# Side-chain swaps in a minibinder against a Geodermatophilaceae protein

The target is an endonuclease/exonuclease/phosphatase family protein from Geodermatophilaceae, or possibly one domain of it.

Target sequence: MALYTAKFPGSRSYEAEIDRAVDWIEAASGEGPVVLAGDFNSPITTTQKQYDQVARRLDNLGLVDVYRTARDLEHGEPPVEATYYHHRRRERGFHIDHIWLPADWADGAKVDVGDFDTWIAPGLSDHVPVTAHLDDSRFMATL

Starting minibinder, 63 residues: MKILISIGNLSKGKSGPLLFIERYKEGEPPPSPPIIFKTEEEALKNVKRKAKELGIKVNILKN

Here is the predicted structure of the unmutated complex.
């Protein structure tokens, strides 16, 4: 098991952090199942092509975006829910938070995305939660 | 048993979600909503502990 933390301020943090995470996955995947998750900040600060390239690298490593899998979205298809609302405006939604996990864990997974009125409108955050629910028996059989 | 994996938030006004992992029994209400930690350090300690318990490796991307 390994946990990656912290990035250096002032760098090209998104691209550099993703590159390091992919390198980590390539090195660590032989040691057990991996989860890569968090704020990818794409497409706000990166082009869609850059995010698609990251996604294809992760797919080649045997991971899937569990949200996109649960919504039957193919590469290039726009998401149907936002995870972030710029300046907390309802019309400024973007989907930038992702959970990448082993493809065999995603079968039958259910994903919830928090709504604007619960999380954004009251001022709790400018992001809403993204939550995946997985079957433990399949998960434990993998372990 | 079911496993919940969620990108949650720090306390009010904090940007950027943090990963949170919980195990719960099928048939019972799932943990709702993701736990709001006071600090990033607390959130990272929690996910590291849970990931170790479950035998998974986790990498968290943050802005």

The binder meets the target mainly by strand pairing. Its first strand runs along target V130 to D136, while its third pairs with target P33 to D39 and reaches the helix carrying target I18 and W24.

All structures and outcomes are computed rather than measured, with each effect inferred from how one predicted interface rates against another. Each variant is built from, and compared with, the best design so far, called the parent.

## 1. I3S+S6V+K52R+N63G

I3S+S6V+K52R+N63G scores about level with the parent and is not kept. As the pose shifts, binder S3 gives up the isoleucine's contact with target F139, and its backbone hydrogen bond moves from target L134 to D136. Binder V6 still touches target T131 but lacks a hydroxyl to bond with it. Binder G63 bonds to target Y14 through its backbone, and helix position 52 stays off the interface. The swaps may each matter little, or they may offset one another.

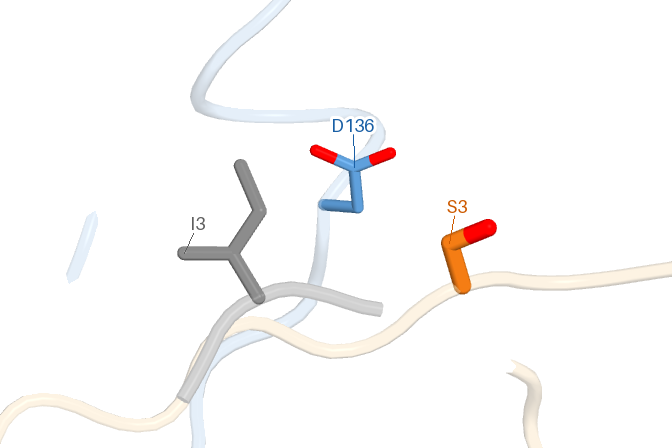
I3S near target D136, with the old binder laid onto the new pose, the old side chain in gray, the new in orange and the target in blue. Dashes in these pictures mark polar contacts in a single prediction; only those that persist from model to model count as bonds in the text.

## 2. K12M+Y24W+L54M+N63H

K12M+Y24W+L54M+N63H ranks worse than the parent. In the binder's second strand, tryptophan loses the hydrogen bond that Y24 makes to target H133. L54M removes the helix's packing against target F139, and K12M a marginal loop contact with target L124. Binder H63 leaves target Y14 for D39 and N41. The losses plausibly outweigh this exchange, though no swap is isolated.

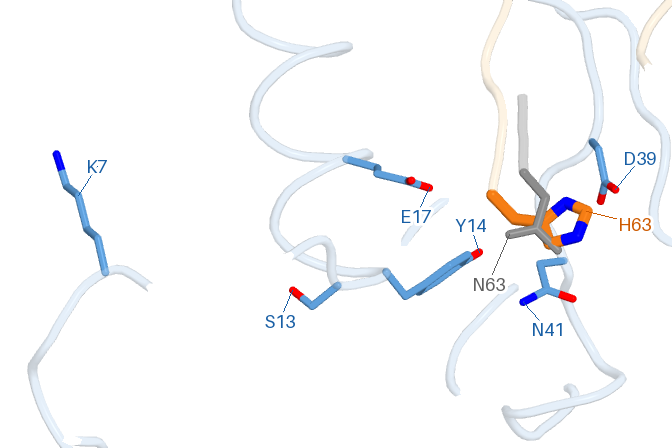
N63H among target Y14, E17, D39 and N41.

## 3. A51S

A51S leaves the ranking essentially unchanged, and the parent stays. Neither alanine nor serine at this binder helix position makes a steady contact with the target, which probably explains the indifference.

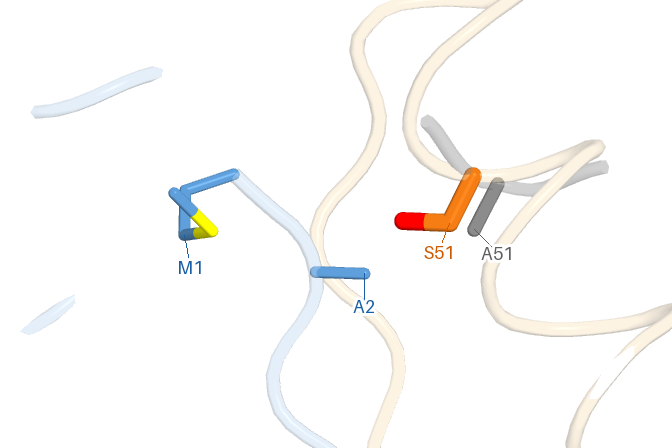
A51S with target M1 and A2.

## 4. I7L

I7L is a better predicted binder and becomes the parent. Both side chains at this first-strand position lie against target G38, D97, H98 and I99, with the backbone bonded to target V130. Elsewhere, binder S6 loses its bond to target V130, and binder N63 parts from target Y14, so the contacts alone do not explain the gain. Leucine branches farther from the backbone than isoleucine and may suit the pocket's shape better.

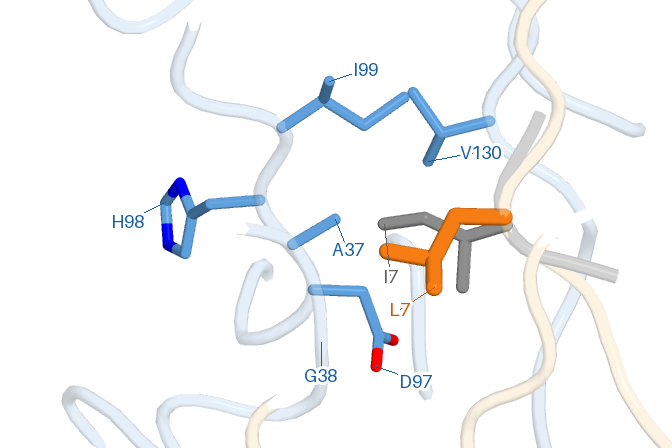
I7L beside target G38, D97, H98, I99 and V130.

## 5. K2H+I5V+L10W+G13A

K2H+I5V+L10W+G13A scores below the new parent. In the binder's first strand, V5 keeps the backbone bond to target A132 and the contact with target I99, but no longer reaches target L134. Binder W10 gains packing against target P129, while binder positions 2 and 13 contribute little before or after. Thinner hydrophobic packing at position 5 is a reasonable, unproven cause.

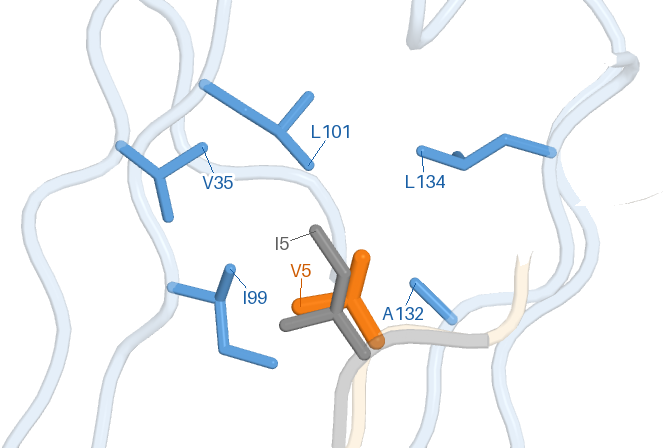
I5V with target V35, I99, A132 and L134.

## 6. K2Y+I3H+I5K+S6D

K2Y+I3H+I5K+S6D ranks far worse. The variant cannot be placed reliably on the target, so only the old contacts offer clues. In the parent, I3 rests against target D136 and F139, I5 against target I99 and L134, and S6 bonds to target T131, while K2 is peripheral. Burying charge among hydrophobic side chains is costly, which makes I5K a suspect, although its neighbors change too.

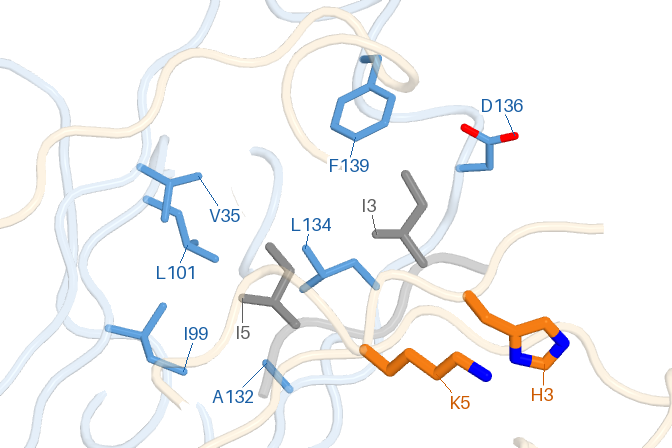
I3H+I5K laid onto the parent's pose, with target I99, L134, D136 and F139.

## 7. I5K+L7V+G55F+L61H

I5K+L7V+G55F+L61H is a much poorer predicted binder. Again no dependable pose emerges. The variant repeats the lysine at binder position 5, shortens L7 in its pocket, enlarges a loop glycine near target P33, and puts a polar ring where L61 meets target F40. The shared I5K adds to the suspicion against it, but disturbing the first and third strands together may also be responsible.

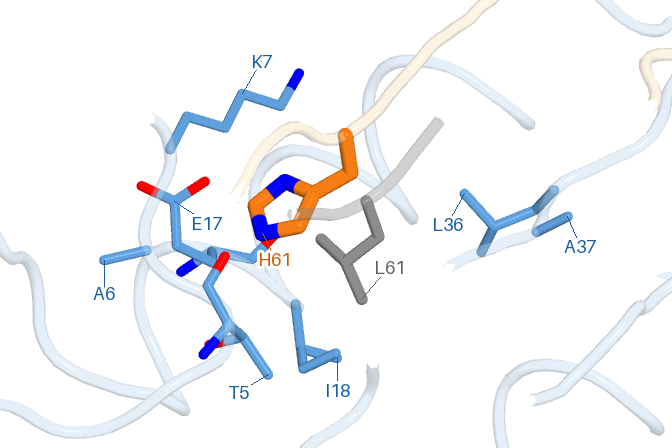
L61H laid onto the parent's pose, with target E17, I18, L36 and A37.

## 8. L7R

L7R alone drops the design far below the parent. The arginine forms a salt bridge with target D97 and keeps the backbone bond to target V130, but loses target H98. The pose shifts, separating binder I5 from target I99 and binder I56 from target W105. A nearby acid apparently cannot repay the cost of fitting a long, charged side chain into this pocket.

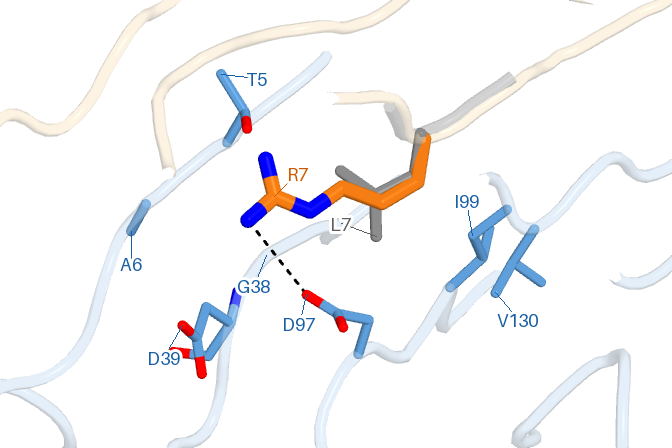
L7R with target G38, D39, D97, I99 and V130.

## 9. K2Y+P17M+K57L+V58A

With K2Y+P17M+K57L+V58A, the design ranks far worse. Binder loop residue 17 moves from target G38 and D39 to D97 and H127, and binder L7 loses target H98. Binder L57 gives up lysine's salt bridge to target E31, while binder Y2 gains contact with target D135 and binder A58 a backbone bond to target L3.

These mixed changes do not readily explain so large a fall. Losing a rigid proline and a strand-favoring valine may weaken the binder's own structure.

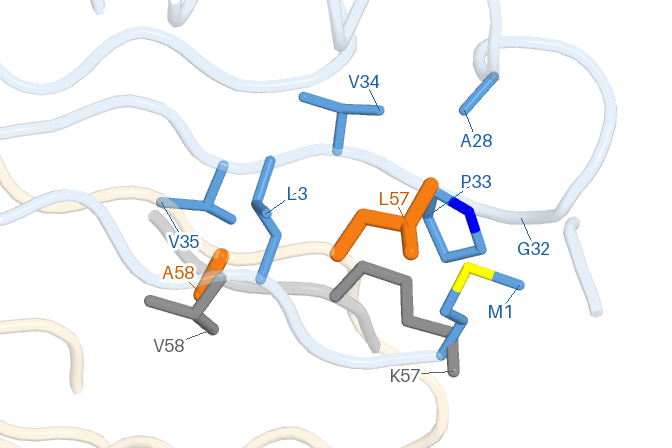
K57L+V58A with target M1, L3, A28, P33, V34 and V35.

## 10. L4F+K14A+L19P+I56Y

L4F+K14A+L19P+I56Y is a poorer predicted binder than the parent. The pose shifts, and binder loop residue 56 leaves target W105 and F139 for target M1 and L3. Binder F4 retains target T131 and H133, and binder A14 only grazes target K7. Binder P19 keeps target A37 and adds target L3 and T5, but proline lacks the amide hydrogen used in strand pairing. Either a strained second strand or the displaced residue 56 could account for the decline.

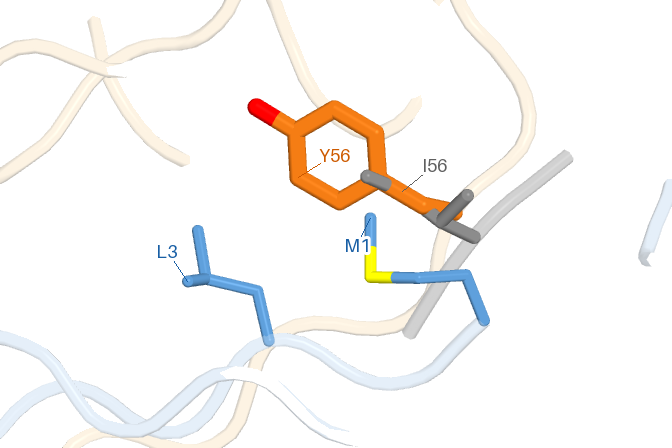
I56Y with target M1 and L3, the old binder laid onto the new pose.

## 11. N9H

N9H ranks on a par with the parent and is not carried forward. This binder loop residue transfers its hydrogen bond and packing from target S125 to H127, and binder L7 picks up target A37. The trade between neighboring polar partners appears roughly even.

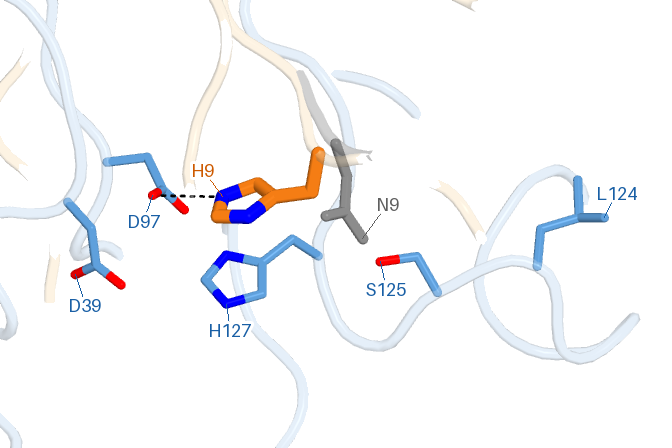
N9H near target L124, S125 and H127.

## 12. I60A

I60A scores below the parent. Binder I60, in the third strand, only brushes target A37, and alanine has similarly faint contact with target T5. Yet the pose shifts, and binder L19, I56 and K57 lose their packing with target A37, W105 and A28, respectively, despite gains elsewhere. Isoleucine may help hold the strand in position even with little direct contact.

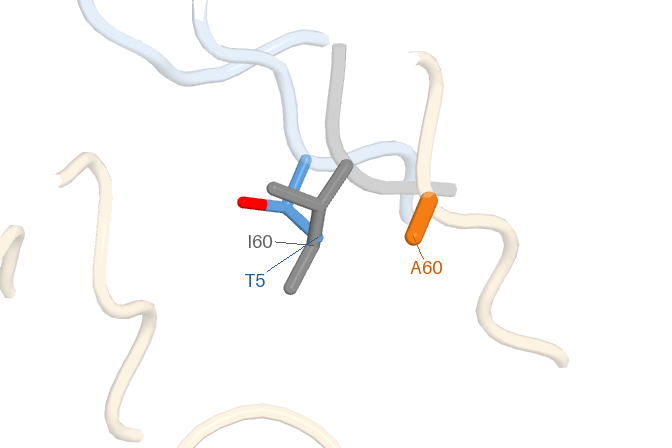
I60A with target T5, the old binder laid onto the new pose.

## 13. P34Q+K57L+N59V+L61I

P34Q+K57L+N59V+L61I ranks better, and all four swaps join I7L in the parent. Binder positions 57, 59 and 61 share one face of the third strand and keep their backbone bonds. V59 adds target Y4 and I25 to the asparagine's contacts with target W24 and L36. I61 reaches target I18, L36 and G38 as well as F40. L57 loses target W24 and the E31 salt bridge but gains target A2. In a binder loop, Q34 settles against target W119 and P129.

Valine and isoleucine favor strands and match this hydrophobic surface, a likely reason for the gain, though the credit belongs to the set. K57L also appears in the much poorer variant 9, so its own effect is unresolved.

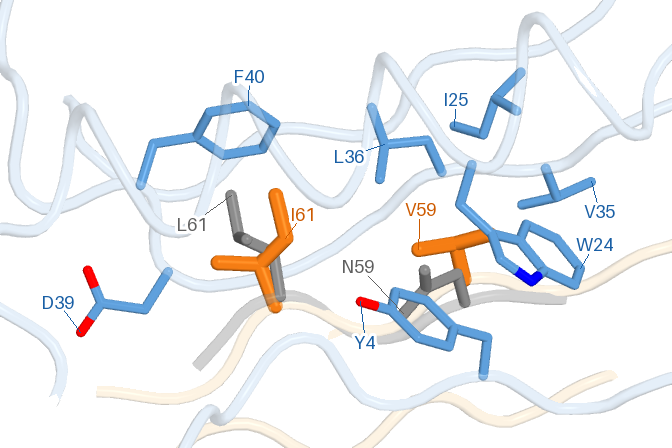
L61I+N59V with target Y4, W24, I25, L36 and F40.

## 14. L4Q

L4Q makes a poorer predicted binder. Glutamine lies against target T131 and H133 just as leucine does, so the contacts give no explanation. A nonpolar side chain at this first-strand position may cover the threonine methyl and histidine ring more favorably.

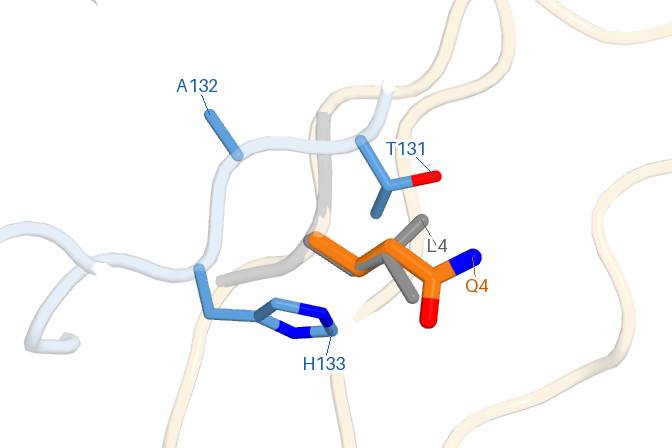
L4Q beside target T131, A132 and H133.

## 15. I60V

I60V ranks below the parent. In this parent, I60 contacts target L3 and forms backbone bonds with target Y4 and A6, whereas valine retains only the bond to A6. Since valine also favors strands, this result and I60A together suggest that isoleucine's extra bulk matters.

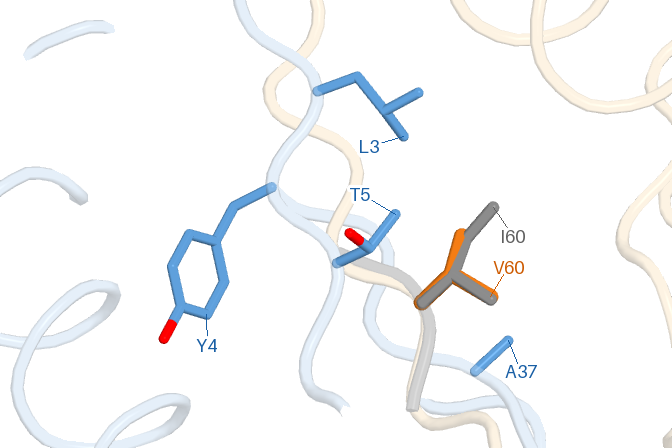
I60V with target L3, Y4, T5 and A37.

## 16. L7V+L10M+Y24W+K62R

L7V+L10M+Y24W+K62R scores far below the parent. Binder V7 falls short of target D97 and H98, and binder W24 again lacks the hydrogen bond to target H133. The loop swaps change little locally, with binder M10 still marginal and R62 still against target T5. The salt bridge from binder K2 to target D135 and the bond from binder N9 to target S125 also disappear. L7V and Y24W are the likeliest causes, but neither is tested alone.

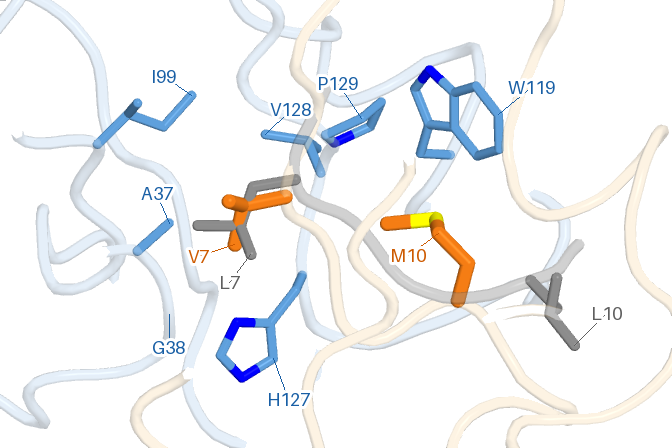
L7V+L10M with target A37, G38, I99, W119, H127 and P129.

## The final design and what the target favors

The best design is variant 13, which carries I7L+P34Q+K57L+N59V+L61I. It ranks far better than the start, and its interface is predicted with confidence.

Final sequence: MKILISLGNLSKGKSGPLLFIERYKEGEPPPSPQIIFKTEEEALKNVKRKAKELGILVVIIKN

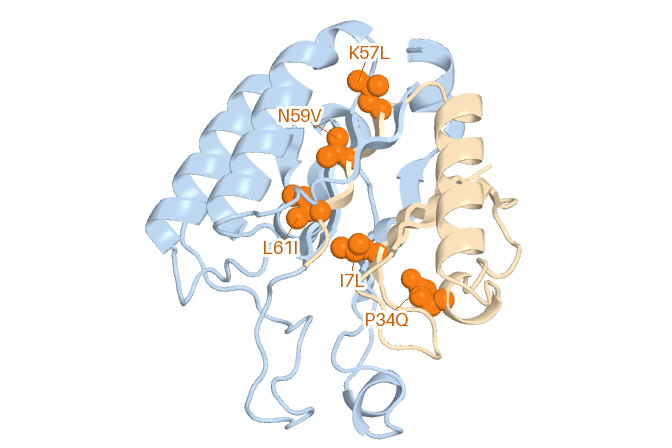
The whole final complex, with the target in pale blue, the binder in pale orange and side chains that differ from the start as orange spheres.

The predictions favor a binder whose first and third strands pair with the target's backbone and carry closely fitting hydrophobic side chains. Single swaps give the firmest guidance: leucine at binder position 7 against target G38 and D97 to I99, leucine at 4 over target T131 and H133, and isoleucine at 60 beside target L3.

Combined swaps more tentatively support binder L57, V59 and I61 along the surface formed by target I18, W24, A28, L36 and F40, together with binder Q34 at target W119. They also argue for keeping binder I5 and I56 for packing and Y24 for its hydrogen bond. Binder positions 9 and 51 tolerate the swaps tried.

The predictions disfavor arginine at position 7 even with a salt bridge, polar glutamine at 4 and smaller side chains at 60. Charge at 5, shortening at 5 or 7, and proline within the second strand are probably also best avoided.